# Antibody changes against a bacterial core-binding domain

A histidine, the second of an adjacent pair in a loop just past a phenylalanine-rich helix end, is the landmark of this site. The target is a bacterial core-binding (CB) domain-containing protein, and the binder is an antibody Fv. All structures and binding outcomes here come from computation, not experiment.

Target sequence: MESGNATIEPKPQKLLDRVRSAIRLRHYSPRTEEAYVGWIRRFVFFHHKRHPTEMGDAEVRQFLSDLAEKQSVSASTQNQALNALVFLYREVLQLPLGKMEPFVRAKRPKNLPLC

Starting Fv: VH: EVKLEESGGGLVQPGGSMKLSCAASGFTISKHSTDWVRQSPEKGLEWVAEIISEDLLDAIHYAESVKGRFTVSRDDSKSSVYLQMNSLRAEDTGIYYCSGPSLKYWGQGTLVTVSA VL: QVVLTQSPGIMSASPGEKVTITCSASSSVSSMYWFQQKPGTSPKLWIYSTSNLASGVPARFRGSGSGTSYSLTISRMEAEDAATYYCQQSSPETTTFGGGTKLEIK

Numbering is sequential along each chain and follows no antibody scheme. Each mutant is built on the best design so far, called the parent sequence.

## Heavy-chain L57E

Heavy-chain L57 sits in CDR-H2. The starting Fv has no reliable placement on the target, so its contacts are unknown. Against the parent sequence, L57E is predicted to lose on binding. The mutant cannot be placed either, leaving the loss unexplained.

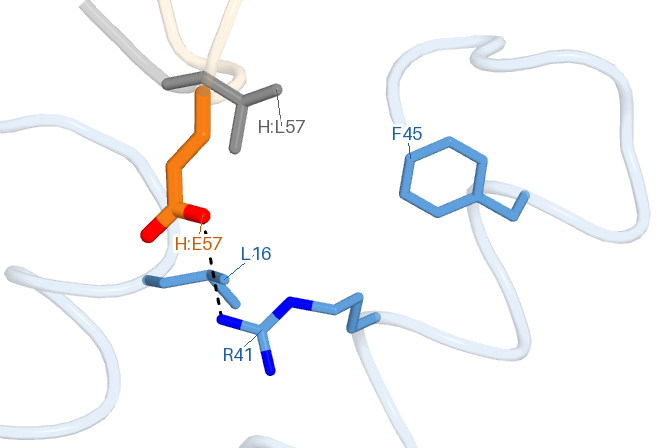
Heavy-chain L57E is shown with the old side chain in gray, the new one in orange, and target L16, R41 and F45 in blue. Each close-up shows one of several predicted models, with close polar atoms joined by dashes; some don't hold up in repeat predictions, and the text doesn't count them.

## Heavy-chain L56G and S102T

These changes remove a CDR-H2 side chain and add a methyl group in CDR-H3, both at positions without known contacts. This mutant is a worse predicted binder than the parent sequence. Its pose stays uncertain, and neither change can be singled out.

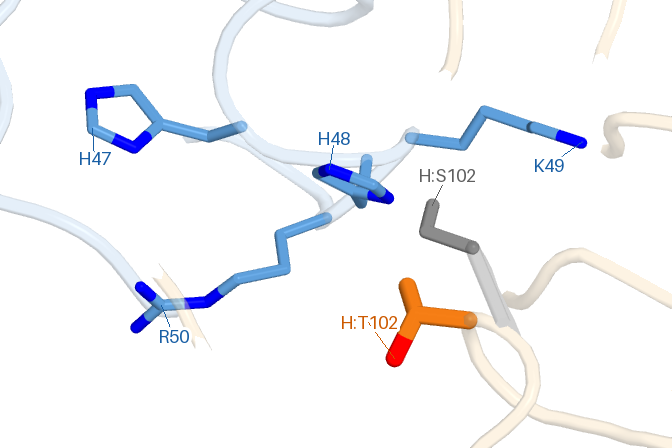
Heavy-chain S102T is shown with target H47, H48, K49 and R50.

## Heavy-chain L56A and light-chain S30G

The same leucine shrinks to alanine, while a CDR-L1 serine, also without known partners, becomes glycine. The modelled grip on the target loosens. There is no dependable structure to say why.

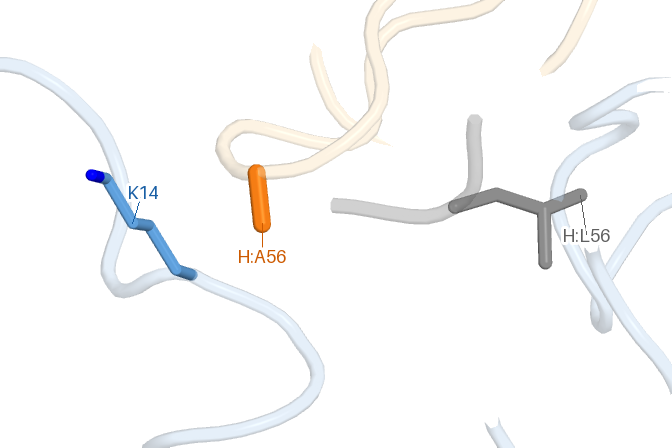
Heavy-chain L56A appears with target K14, with the old binder laid onto the new pose.

## Heavy-chain D55P

Proline replaces a CDR-H2 aspartate whose contacts are unresolved. The prediction is that D55P loses to the parent sequence on binding. Proline restricts the backbone and removes its amide hydrogen, but without a trustworthy pose that explanation is a guess.

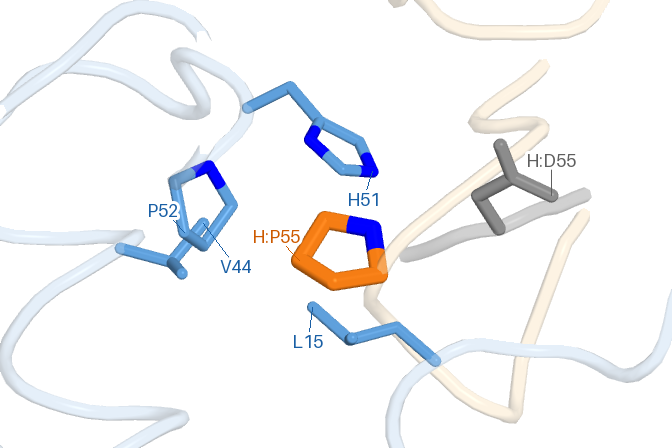
Heavy-chain D55P appears with target L15, V44, H51 and P52, with the old binder overlaid on the new pose.

## Heavy-chain L57M and light-chain P92E

Flexible methionine enters CDR-H2, and glutamate replaces a CDR-L3 proline. Neither old residue has established contacts. This mutant is a better predicted binder than the parent sequence, and both changes carry forward.

A pose now emerges in which both new residues rest against target F45, and light-chain E92 forms a salt bridge with target R41. Covering an aromatic ring and pairing a positive charge could both help.

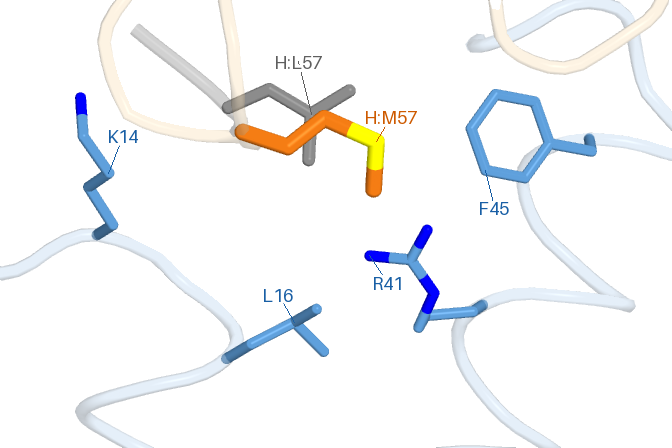
Heavy-chain L57M is shown with target K14, L16, R41 and F45.

## Heavy-chain M57L and L103F

Heavy-chain M57 lies against target F45, and heavy-chain L103, in CDR-H3, against target H48. With leucine and phenylalanine in their places, the computed grip stays about the same, so the parent sequence stands.

Each replacement keeps its partner, suggesting some latitude among nonpolar side chains. The tie also hints that light-chain P92E drove the preceding gain, although heavy-chain L103F clouds that comparison.

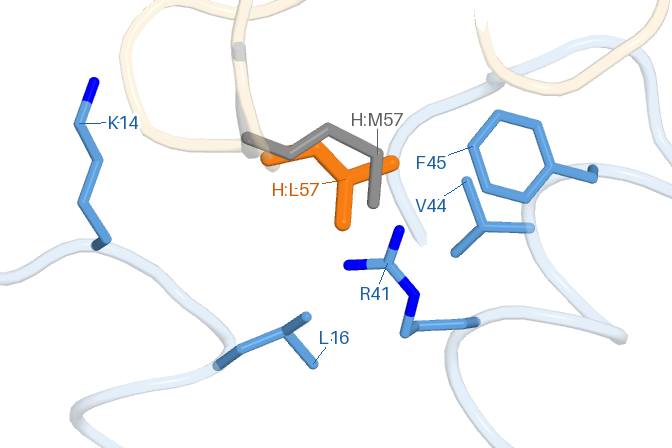
Heavy-chain M57L is shown with target K14, L16, R41, V44 and F45.

## Heavy-chain S33N

Heavy-chain S33, in CDR-H1, only grazes target H48. Against the parent sequence, S33N is expected to win on binding, and it is kept.

The asparagine hydrogen-bonds to the backbone of target K49, probably because its amide reaches farther than the serine hydroxyl. Hydrogen bonds also appear from heavy-chain H32 to target E54, light-chain S31 to target H48, and the light-chain S49 backbone to target Q62. Some packing on target K49 and a bond to the target H48 backbone are lost.

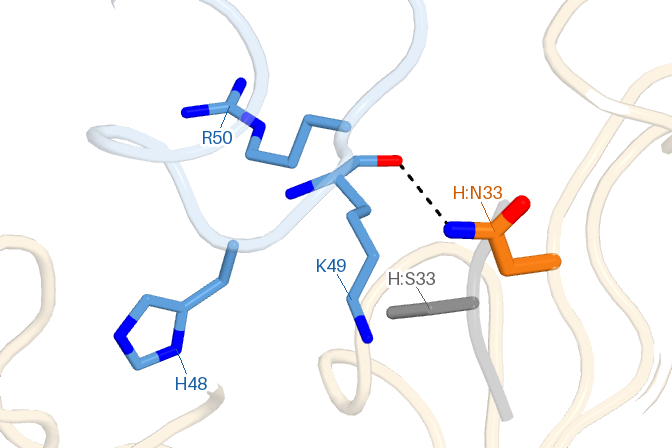
Heavy-chain S33N is shown with target H48, K49 and R50.

## Heavy-chain D55G and L56M

Heavy-chain D55 shares a backbone hydrogen bond with target L15, while heavy-chain L56 nestles among target L15, V44, K49 and H51. The mutant is a far worse predicted binder than the parent sequence and has no reliable pose. Glycine may make the loop too mobile, or methionine may fit the pocket poorly.

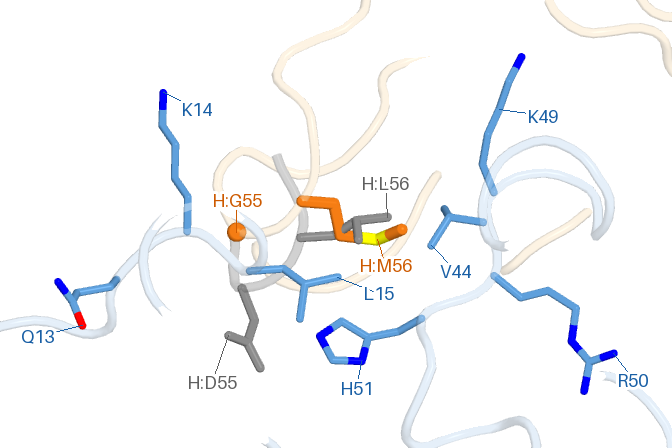
Heavy-chain D55G and L56M are shown with target residues including L15, V44, K49 and H51.

## Heavy-chain E50V and light-chain Y33G

Heavy-chain E50, in CDR-H2, forms a salt bridge with target K49, and light-chain Y33, in CDR-L1, leans on target H48. The predicted grip loosens greatly, and the placement becomes uncertain. Removing a charge partner and an aromatic surface together plausibly leaves this target loop poorly supported.

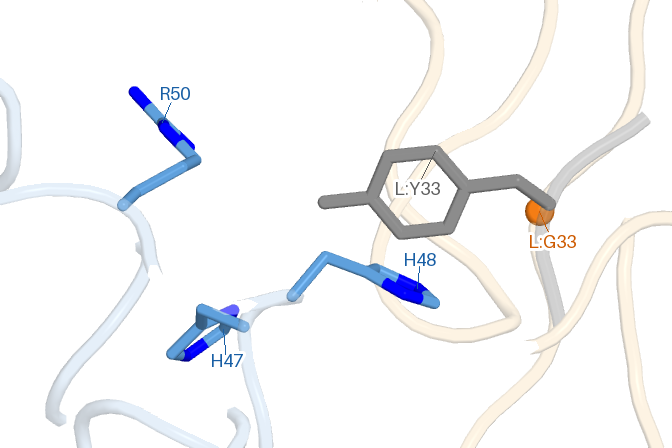
Light-chain Y33G is shown with target H47, H48 and R50.

## Light-chain S30L and Y33F

Light-chain S30 touches target F46, and light-chain Y33 meets target H48. In the predictions, this pair wins on binding by a wide margin, and the mutant becomes the parent sequence.

The leucine covers target R42 and F45, while the phenylalanine keeps the histidine contact without a hydroxyl. Heavy-chain S102 gains hydrogen bonds to target H48 as light-chain S31 and S90 lose contacts with it. Added nonpolar coverage of the helix is a plausible cause, but neither change is tested alone.

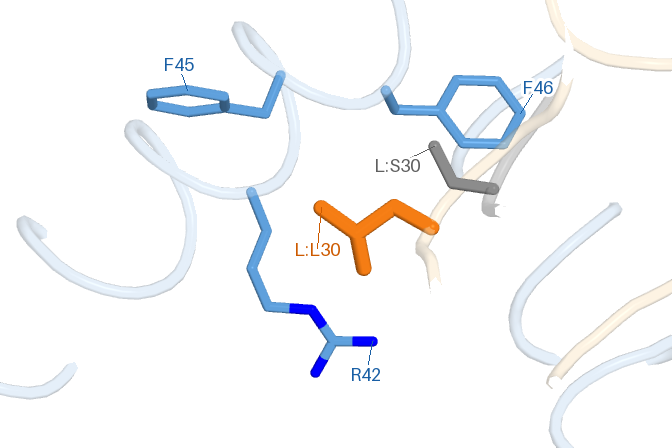
Light-chain S30L is shown with target R42, F45 and F46.

## Heavy-chain L56I and D58S

Heavy-chain L56 fills its pocket and bonds backbone to backbone with target L15. Nearby, heavy-chain D58 forms a salt bridge with target K11 and touches target K14. This mutant is modelled as a far worse binder than the parent sequence.

Isoleucine keeps the backbone bond but packs only against target H51. Serine loses the salt bridge and scarcely reaches target K14. Either loss could matter.

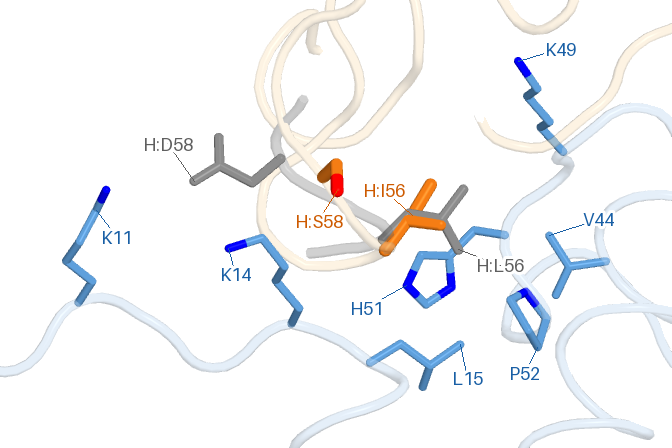
Heavy-chain L56I and D58S are shown with target residues including K11, K14, L15 and H51.

## Light-chain F33T

The ring of light-chain F33 rests on target H48. With threonine there, the computed grip loosens sharply.

Threonine hardly reaches the histidine. Heavy-chain S102 and L103 also lose contacts with it, and light-chain S49 loses its bond to target H47. A large side chain here seems to hold the surrounding interface together.

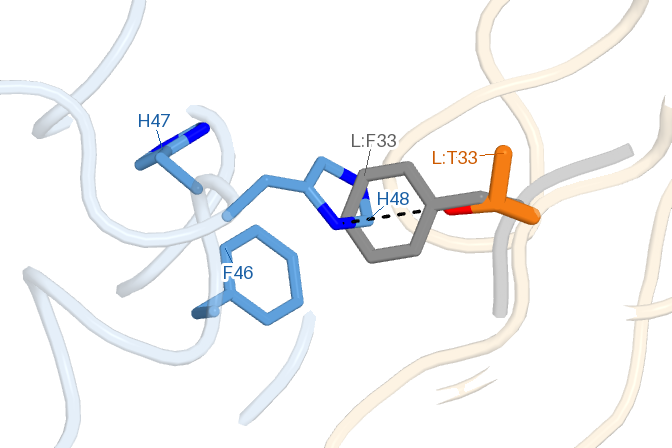
Light-chain F33T is shown with target F46, H47 and H48.

## Heavy-chain L56R and light-chain F33L

Heavy-chain L56 occupies the pocket beside target K49, and light-chain F33 contacts target H48. Against the parent sequence, the pair is predicted to lose heavily on binding.

The pose shifts. Arginine bonds to the backbone of target K49 but brings like charges together and gives up the rest of the pocket. The salt bridge to target K11 also breaks. Light-chain L33 still meets the histidine, making arginine the likelier cause, though losing the ring may contribute.

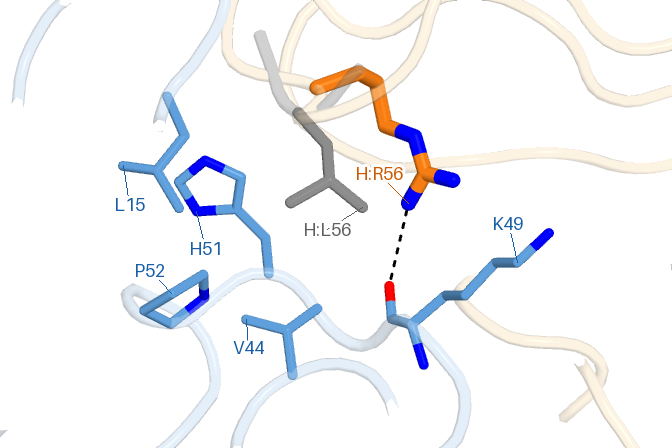
Heavy-chain L56R is shown with target L15, V44, K49, H51 and P52.

## Heavy-chain M57V and L103K

Heavy-chain M57 covers target F45, and heavy-chain L103 flanks target H48. The mutant is expected to be a far worse binder than the parent sequence.

Valine only brushes the phenylalanine, lysine finds no stable partner, and heavy-chain D58 lets go of target K11 and K14. Since leucine and phenylalanine were tolerated here, nonpolar reach probably matters at one or both positions.

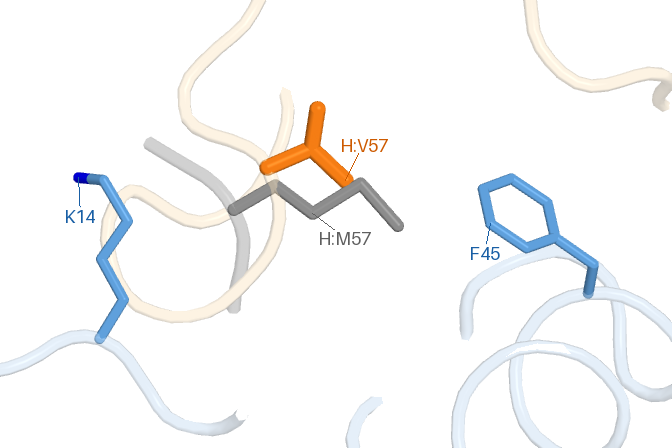
Heavy-chain M57V is shown with target K14 and F45.

## Heavy-chain L56I

Heavy-chain L56, which contacts target L15, V44, K49 and H51, now changes alone to its isomer. The modelled grip loosens greatly.

Isoleucine retains only the target H51 contact, and the neighboring salt bridge to target K11 disappears. This change therefore suffices for a large loss without heavy-chain D58S. Branching next to the backbone probably keeps it from seating as leucine does.

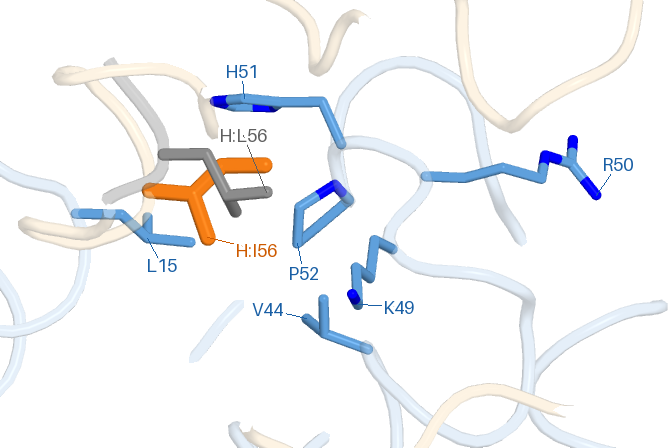
Heavy-chain L56I is shown with target L15, V44, K49, R50, H51 and P52.

## Heavy-chain H32K

Heavy-chain H32, in CDR-H1, hydrogen-bonds to target E54. Against the parent sequence, H32K wins on predicted binding and is kept.

The hydrogen bond becomes a salt bridge. Lysine is more reliably charged than histidine, which likely suits this acidic spot on an otherwise basic surface.

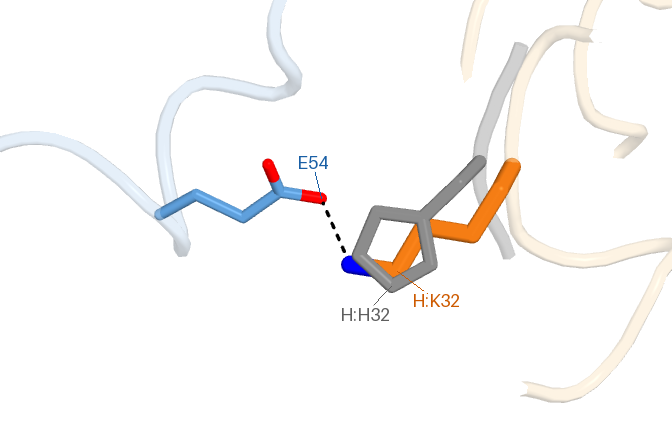
Heavy-chain H32K is shown with target E54.

## Heavy-chain M57P and light-chain F33Y

Heavy-chain M57 and light-chain F33 rest on target F45 and H48, respectively. This mutant is computed to be a far worse binder than the parent sequence and cannot be placed with confidence. Earlier designs held a pose with this tyrosine, so distortion of CDR-H2 by proline is the stronger suspect.

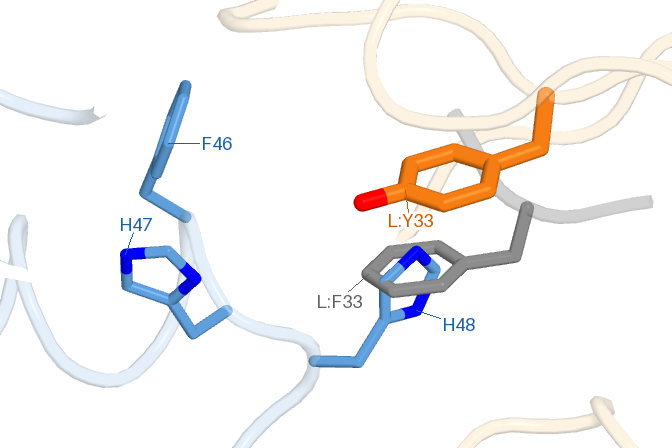
Light-chain F33Y is shown with target F46, H47 and H48.

## Heavy-chain M57W and light-chain L30K

Heavy-chain M57 touches target F45, while light-chain L30 spans target R42, F45 and F46. With tryptophan and lysine, the predicted grip loosens sharply.

Tryptophan reaches target L16, R41, V44 and F45, but lysine leaves the phenylalanines and puts its charge beside target R42. Repulsion and lost packing may outweigh the added contacts, or tryptophan itself may be too bulky.

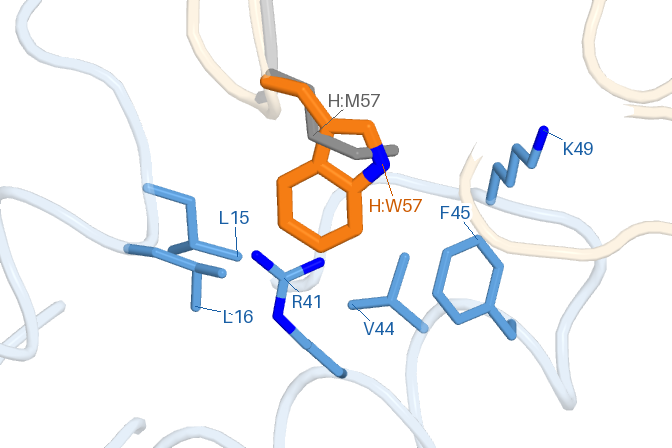
Heavy-chain M57W is shown with target L15, L16, R41, V44, F45 and K49.

## Heavy-chain H32K, S33N and L57M with light-chain S30L, Y33F and P92E

The best design carries these changes. It has a confident modelled interface and is predicted to bind far better than the starting Fv.

Final Fv: VH: EVKLEESGGGLVQPGGSMKLSCAASGFTISKKNTDWVRQSPEKGLEWVAEIISEDLMDAIHYAESVKGRFTVSRDDSKSSVYLQMNSLRAEDTGIYYCSGPSLKYWGQGTLVTVSA VL: QVVLTQSPGIMSASPGEKVTITCSASSSVLSMFWFQQKPGTSPKLWIYSTSNLASGVPARFRGSGSGTSYSLTISRMEAEDAATYYCQQSSEETTTFGGGTKLEIK

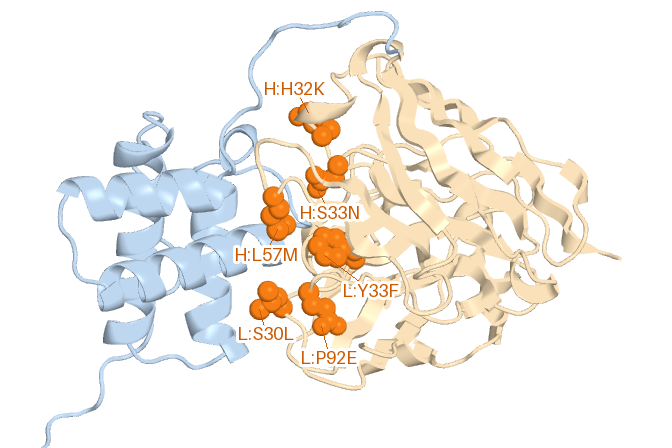
The final complex has the target in pale blue, the binder in pale orange, and side chains that differ from the start as orange spheres.

The predictions favor enclosing target H48 with phenylalanine at light-chain 33, a sizable nonpolar residue at heavy-chain 103, and hydrogen bonds from heavy-chain S102 and light-chain Q88. They favor leucine at heavy-chain 56 for the pocket of target L15, V44, K49 and H51. Around target F45, they prefer leucine at light-chain 30 and methionine, or perhaps leucine, at heavy-chain 57.

The favored polar pairings are heavy-chain K32 with target E54, heavy-chain D58 with target K11, and heavy-chain E50 and N33 with the side chain and backbone of target K49, respectively. Light-chain E92 ends up bonding to that lysine through its own backbone, so its charge may be dispensable.

The predictions argue most directly against isoleucine at heavy-chain 56 and threonine at light-chain 33. With less certainty, they also disfavor glycine or proline at heavy-chain 55 to 57, shortened packing residues, and positive charges beside target R42 or K49.